The binder covered a largely helical surface on the ArnR1-like winged helix-turn-helix domain-containing protein from candidate division MSBL1, where aromatic and aliphatic side chains lay among charged ones. All structures and outcomes described here were computed, so they are predictions of binding and not measurements.

Target sequence: MKLNEDRWDILSDILEPIYENESCNFSKLEKEMNLPTQKLKKYIAFLSGERYLDTENENGKKQVTITGRGRVLFRIVNLREKPEKESEVLAEK

Starting minibinder, 63 residues: SPKEALKRQMTDLYEKYGVGDPHIESLLREAFAVLEGERNIAAGRLIVESFLSLIQLHLKEQQ

Computed backbone of the complex, before any changes:
């Protein structure tokens, strides 16, 4: 499916708020991502099962925290798309 | 050398799982770029592990 090539962008979008805040609750991610809940759960399960995220359930409240492994994964999926070089975007044109 | 060994590992994974797949090819290219800027071998190993995890996710979702 043609939209499937954006799965790396989806992972990057999920990880970005967690990366920036070190942790995030799942309800906030669900609201901000505008992504079907089952799809978000699938990616979070992948990320936590592979130890890119840590999850804790405290009285029905789910928190997700990025690990050192997760920061490495984020660099790959966040930068994979373009050869534009990160710093060059600021001054382009 | 350790960085060359890591590059070989990623190339082997690509050859095993990703030949002909542009989604995996784009990941390989980025993983190489990230690895080229790394001198820390532990960080390099995490790059290879992440590349494998992403390949496995991609292949699982194709089915």
């Amino acid at each position: 499916m043609k939209l499937n090539e954006d799965r790396w962008d989806i992972l990057s979008d999920i990880l970005e708020p967690i990366y920036e805040n070190e942790s995030c609750n799942f309800s906030k991610l669900e609201k901000e991502m505008n992504l079907p809940t089952q799809k978000l759960k699938k990616y979070i399960a992948f990320l936590s099962g592979e130890r890119y995220l840590d999850t804790e359930n405290e009285n029905g409240k789910k928190q997700v925290t990025i690990t050192g492994r997760g920061r490495v994964l984020f660099r790959i999926v966040n930068l994979r798309e373009k050869p534009e070089k990160e710093s060059e975007v600021l001054a382009e044109k | 050398s350790p960085k060359e060994a890591l590059k070989r590992q990623m190339t082997d994974l690509y050859e095993k799982y990703g030949v002909g797949d542009p989604h995996i090819e784009s990941l390989l290219r980025e993983a190489f770029a990230v690895l080229e800027g790394e001198r820390n071998i532990a960080a390099g190993r995490l790059i290879v592990e992440s590349f494998l995890s992403l390949i496995q996710l991609h292949l699982k979702e194709q089915q």

The binder engaged the target mainly through its second and third helices. Helix 2 ran past target Trp8, Leu79 and Arg75, while helix 3 stretched from target Arg69 and Val72 to Tyr43 and Arg7. Each mutant carried one mutation in the binder and was compared with the running best, initially the starting design.

Leu27Phe, in helix 2, was predicted to bind more weakly. The phenylalanine kept leucine's contact with target Trp8 and reached Arg80, but binder His58 lost its hydrogen bond and packing with target Arg7. Accommodating the ring may have disturbed neighbouring interactions.

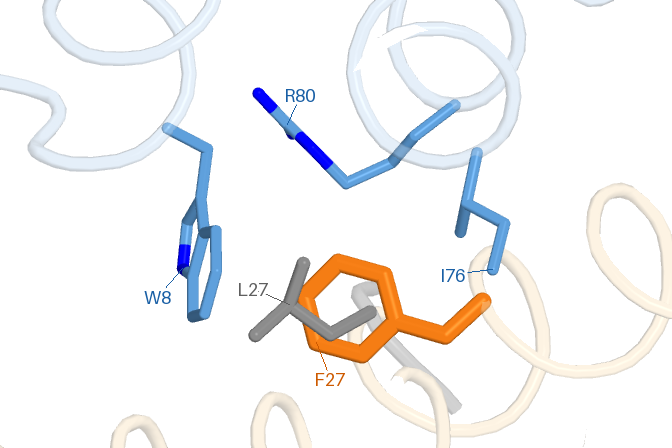
Leu27Phe, with the old side chain in gray, the new one in orange, and target Trp8, Ile76 and Arg80 in blue. Each close-up shows one of several predicted models, with close polar atoms joined by dashes; some don't hold up in repeat predictions, and the text doesn't count them.

Leu54Arg, in helix 3, scored far below the running best. Leucine had nestled against target Trp8, Leu73, Ile76 and Val77, whereas the mutant could not be placed reliably. This hydrophobic patch probably offered neither room nor a partner for a long, charged side chain.

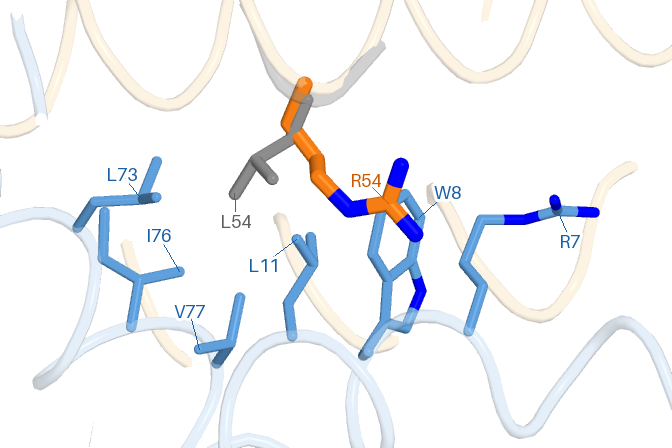
Leu54Arg overlaid on the earlier pose, with target Trp8, Leu73, Ile76 and Val77.

Glu61Val, near the end of helix 3, was a poorer predicted binder. Valine still touched target Arg7 but could form neither the glutamate's salt bridge to it nor its hydrogen bond to target Tyr43, suggesting that these polar interactions were useful.

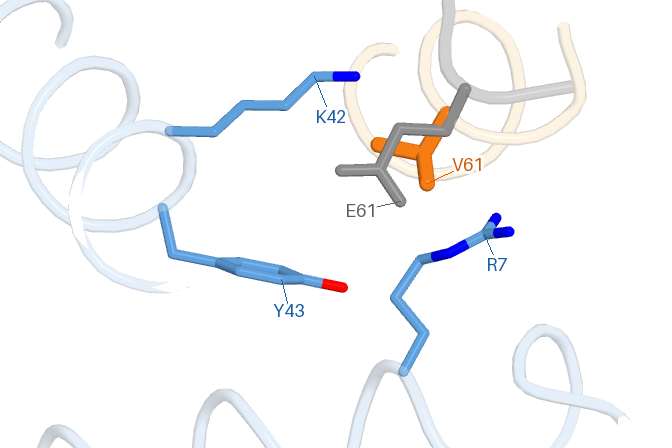
Glu61Val with target Arg7, Lys42 and Tyr43.

With Ser50Gln, the modelled interface deteriorated sharply. The small helix 3 serine had fitted against target Tyr52 and Leu73. Glutamine may have been too long for that space, although no dependable pose was available to confirm this.

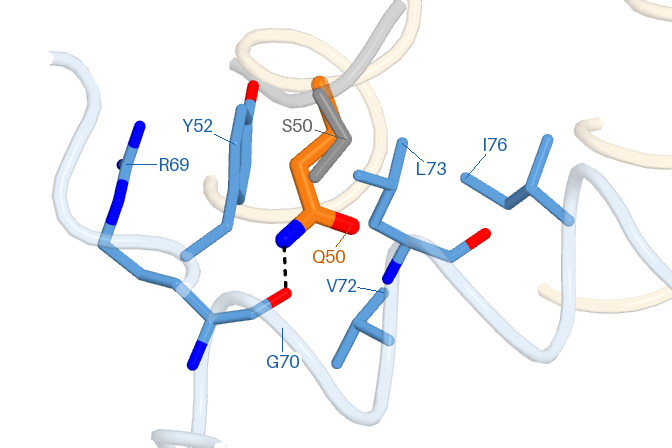
Ser50Gln with target Tyr52, Val72 and Leu73.

Leu54Tyr was predicted to bind much more weakly. No convincing arrangement replaced leucine's packing between target Trp8 and the nearby aliphatic residues. The bulk of the ring and the cost of burying a hydroxyl were both plausible causes.

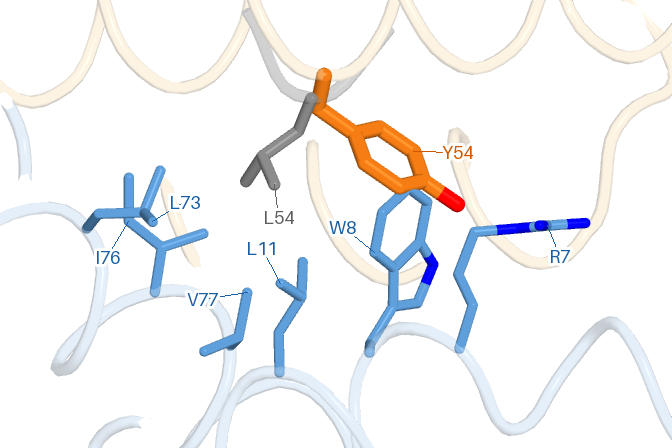
Leu54Tyr overlaid on the earlier pose, with target Trp8, Leu11, Leu73 and Val77.

Ile47Lys, in helix 3, was a far poorer predicted binder. Isoleucine had rested on target Val72, and the mutant's placement was uncertain. Lysine presumably weakened that nonpolar contact while bringing positive charge near target Arg71 and Arg75.

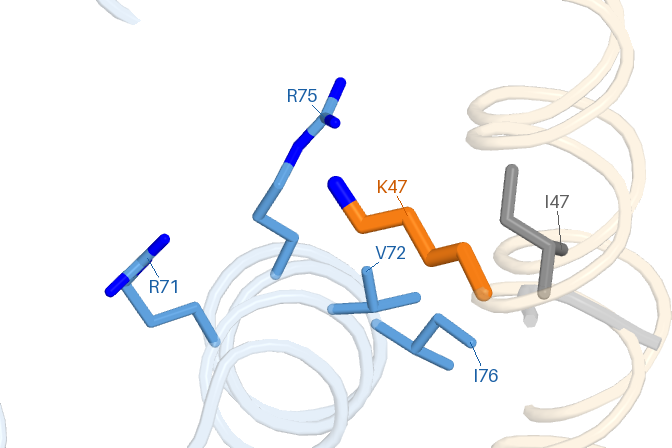
Ile47Lys overlaid on the earlier pose, with target Arg71, Val72 and Arg75.

Leu27Met scored below the running best. Without a trustworthy pose, the fate of leucine's contact with target Trp8 was unknown. Because methionine is also hydrophobic, the result suggested that leucine's compact, branched shape mattered.

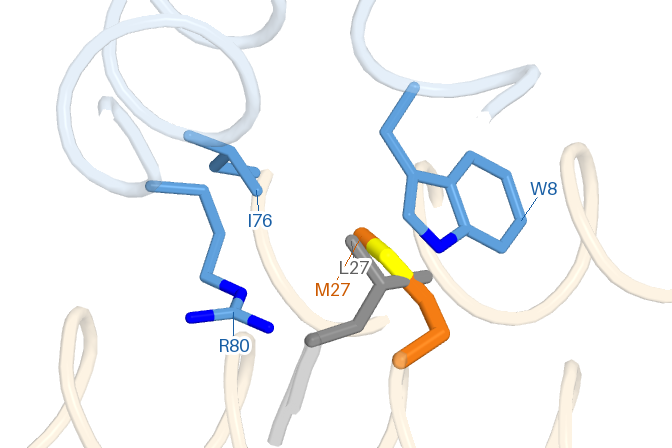
Leu27Met with target Trp8, Ile76 and Arg80.

Leu57Lys caused a large deterioration in the modelled interface. This helix 3 leucine had lain against target Tyr43 and Phe46, while the mutant had no well-defined binding mode. A charged amine was probably a poor substitute for nonpolar surface beside these rings.

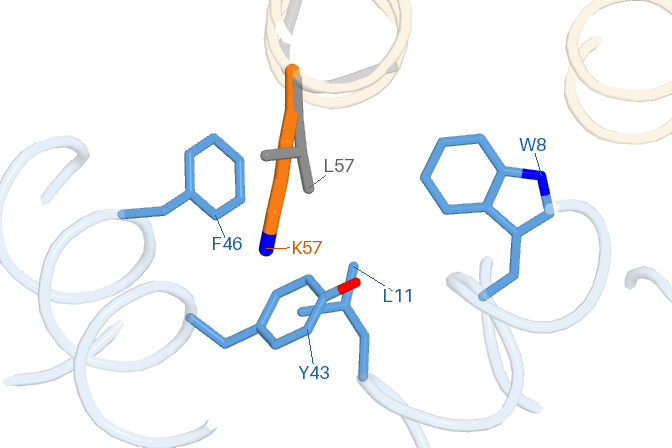
Leu57Lys overlaid on the earlier pose, with target Tyr43 and Phe46.

His23Phe, in helix 2, was predicted to bind far more weakly. The histidine had made a backbone hydrogen bond to target Trp8, and the mutant could not be positioned with confidence. Phenylalanine has the same backbone, so that contact did not explain the loss.

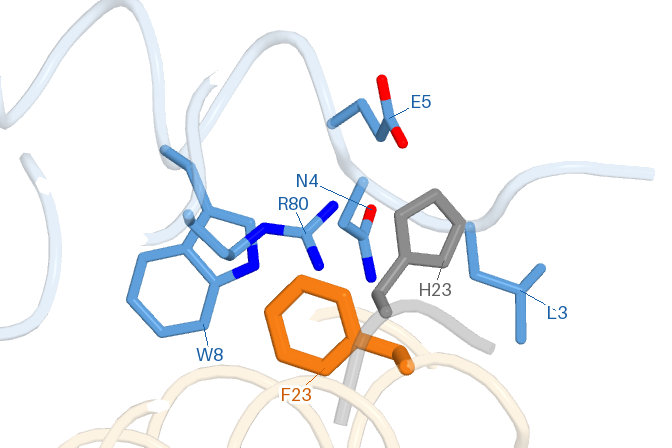
His23Phe with target Asn4, Glu5 and Trp8.

Glu30Arg, also in helix 2, was predicted to bind far more tightly. Glutamate had only leaned on target Leu79. Arginine kept that contact, formed salt bridges with target Asp6 and Asp9, lay along Trp8 and Ile76, and hydrogen-bonded to the backbone of Val77. Binder Ala31 and Ile47 also gained contact with target Ile76. Arginine appeared to suit both features of this site, offering a positive tip to the aspartates and a long stem to the nonpolar residues. This mutant became the running best.

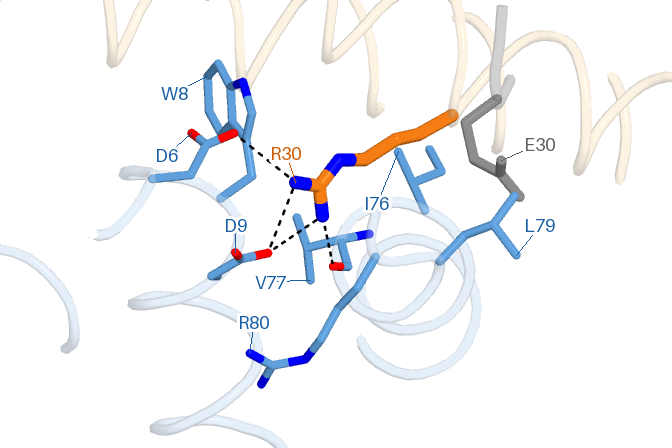
Glu30Arg with target Asp6, Trp8, Asp9, Ile76, Val77 and Leu79.

His23Glu, made on the Arg30 background, scored about level with the running best and was not retained. The backbone hydrogen bond to target Trp8 persisted. Taken with the phenylalanine result, this hinted that the position preferred a polar residue without requiring histidine.

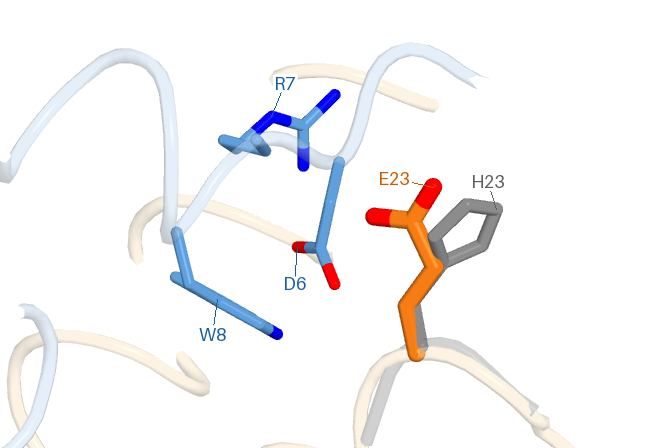
His23Glu with target Asp6, Arg7 and Trp8.

Glu49Trp, in helix 3, left predicted binding essentially unchanged and was set aside. A salt bridge to target Arg69 gave way to a glancing contact with Tyr52, and binder Ser50 lost its interactions with that tyrosine. The salt bridge seemed dispensable, although a new contact between binder Leu57 and target Leu11 may have compensated.

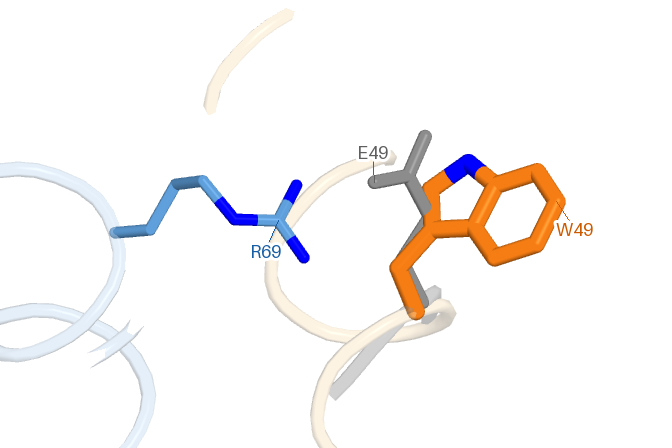
Glu49Trp with target Arg69.

Ala33Phe, in helix 2, made no appreciable difference to the modelled interface and was not kept. Alanine had only grazed target Leu79, whereas phenylalanine packed against it, and binder Arg30 gained a hydrogen bond to its backbone. Extra contact there apparently added little.

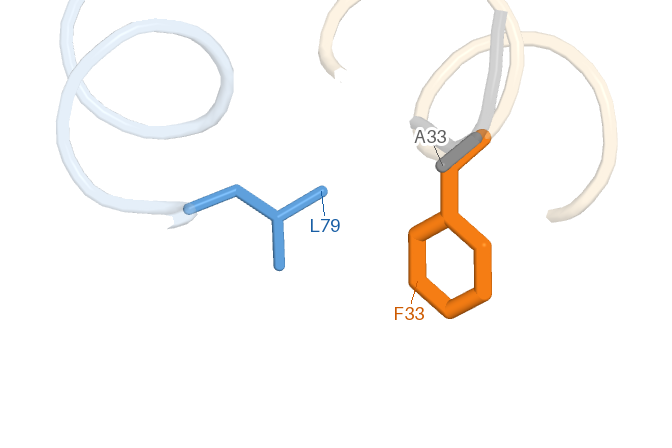
Ala33Phe with target Leu79.

Ala31Ile scored far below the running best. Both side chains touched target Ile76 from helix 2, but with isoleucine, binder Ser50 lost its packing against target Tyr52 and Leu73. The added bulk may have shifted helix 3, at a cost that new contacts from binder Leu46 and Ser53 did not offset.

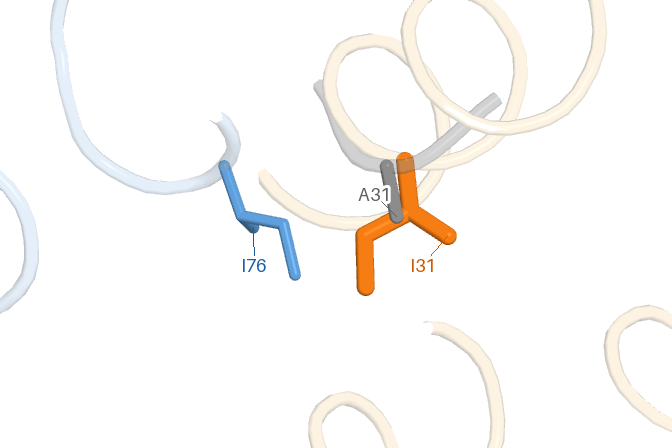
Ala31Ile with target Ile76.

Leu54Tyr, now combined with Arg30, was again a much poorer predicted binder. Leucine had contacted target Trp8 and Leu73 in this background, and tyrosine yielded no reliable pose. The added interactions on helix 2 evidently could not rescue the substitution.

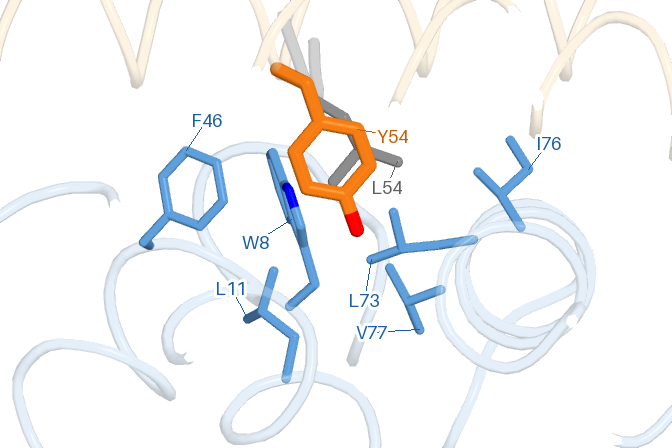
Leu54Tyr with target Trp8, Phe46, Leu73 and Val77.

With Leu27His, the modelled interface deteriorated markedly. Histidine stayed against target Trp8, touched Arg7 and hydrogen-bonded to Asp6. However, binder His23 lost its backbone bond to Trp8, and binder Ala31 and Ser50 lost packing against target Ile76 and Tyr52, respectively. The new polar contact seemed to come at the expense of the fit that leucine allowed.

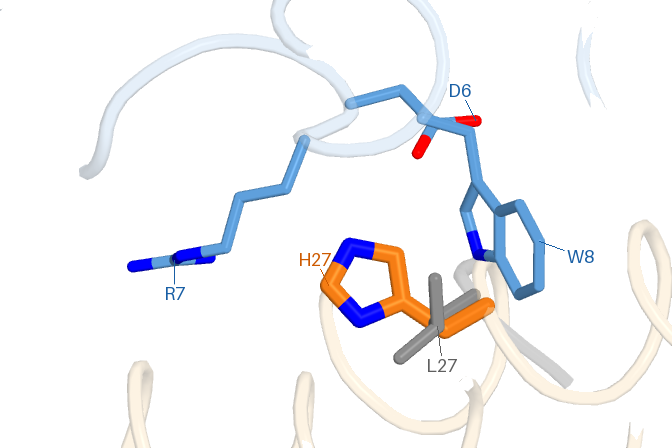
Leu27His with target Asp6, Arg7 and Trp8, the old binder overlaid on the new pose.

Ala31Phe was predicted to bind much more weakly. Contact with target Ile76 remained and some contacts formed elsewhere, but binder Arg30 came away from target Trp8, while binder Val34 and Glu38 lost their hold on target Arg75. As with isoleucine, a large side chain probably forced the binder to sit differently.

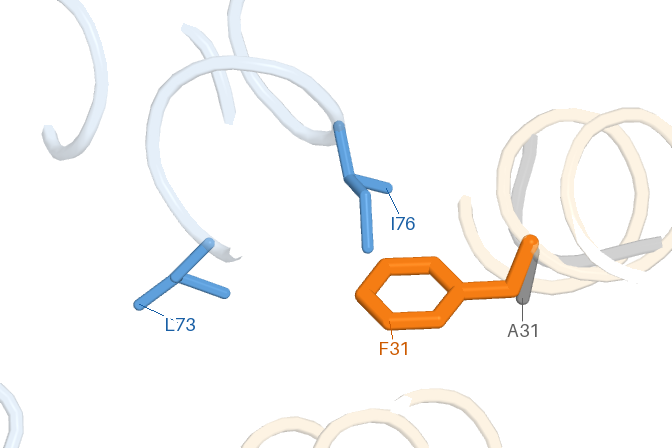
Ala31Phe with target Leu73 and Ile76, the old binder overlaid on the new pose.

Leu57Phe improved the modelled interface. Phenylalanine preserved leucine's contacts with target Tyr43 and Phe46 and also reached Arg7. Its broad, uncharged face probably suited both the aromatic rings and the arginine. The mutation joined Glu30Arg in the running best.

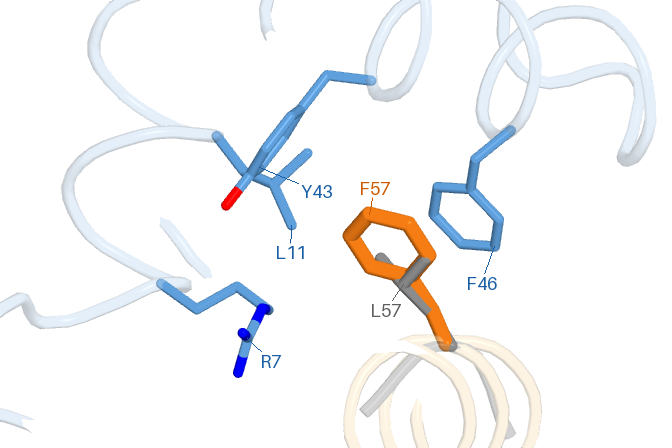
Leu57Phe with target Arg7, Tyr43 and Phe46.

Leu54Phe scored far below this new running best. The ring retained leucine's contacts with target Trp8, Phe46, Leu73 and Val77 and added Leu11. Despite gains elsewhere on helix 3, binder Ala31 and Ser50 parted from target Ile76 and Leu73, respectively, and binder Arg29 lost a salt bridge to target Glu81. As even a nonpolar ring was disfavored, the site appeared to constrain size and shape.

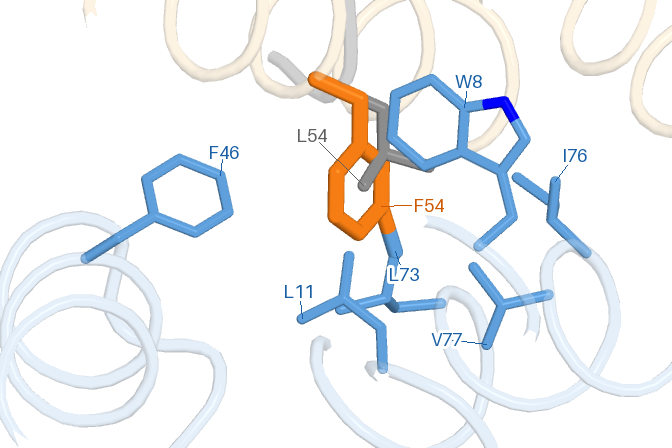
Leu54Phe with target Trp8, Leu11, Phe46, Leu73 and Val77.

The best design overall carried Glu30Arg and Leu57Phe and was predicted to bind far more tightly than the starting design, with a confidently modelled interface.

Final sequence: SPKEALKRQMTDLYEKYGVGDPHIESLLRRAFAVLEGERNIAAGRLIVESFLSLIQFHLKEQQ

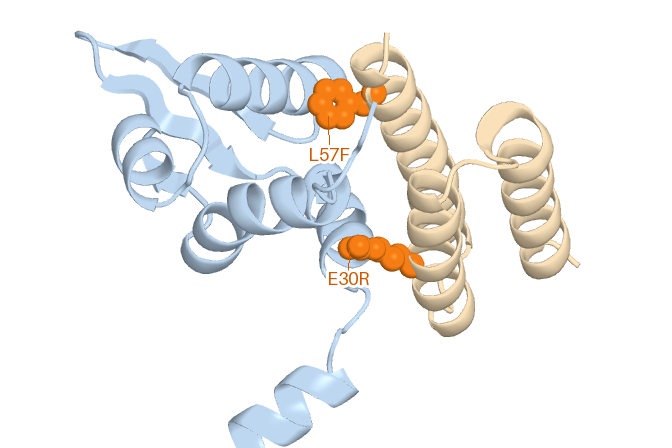
The final complex, with the target in pale blue, the binder in pale orange, and the Glu30Arg and Leu57Phe side chains as orange spheres.

Overall, the predictions favored a binder that fitted closely over the hydrophobic surface around target Trp8 and complemented the charges beside it. On helix 2, this meant arginine at position 30 to pair with target Asp6 and Asp9, and leucine at 27 against Trp8. On helix 3, it meant isoleucine at 47, leucine at 54 and phenylalanine at 57, the last facing target Arg7, Tyr43 and Phe46. Glutamate was preferred to valine at 61, where its salt bridge ran to target Arg7 at the start and Lys42 in the final design. Small residues, alanine at 31 and serine at 50, appeared to let the helices sit close to the target.

The predictions disfavored added bulk at binder positions 31, 50 and 54, positive charge at 47, 54 and 57, phenylalanine at 23, and every tested replacement of Leu27. Aromatic residues at 33 and 49 brought no benefit. New contacts were favored only where the surrounding interface stayed intact.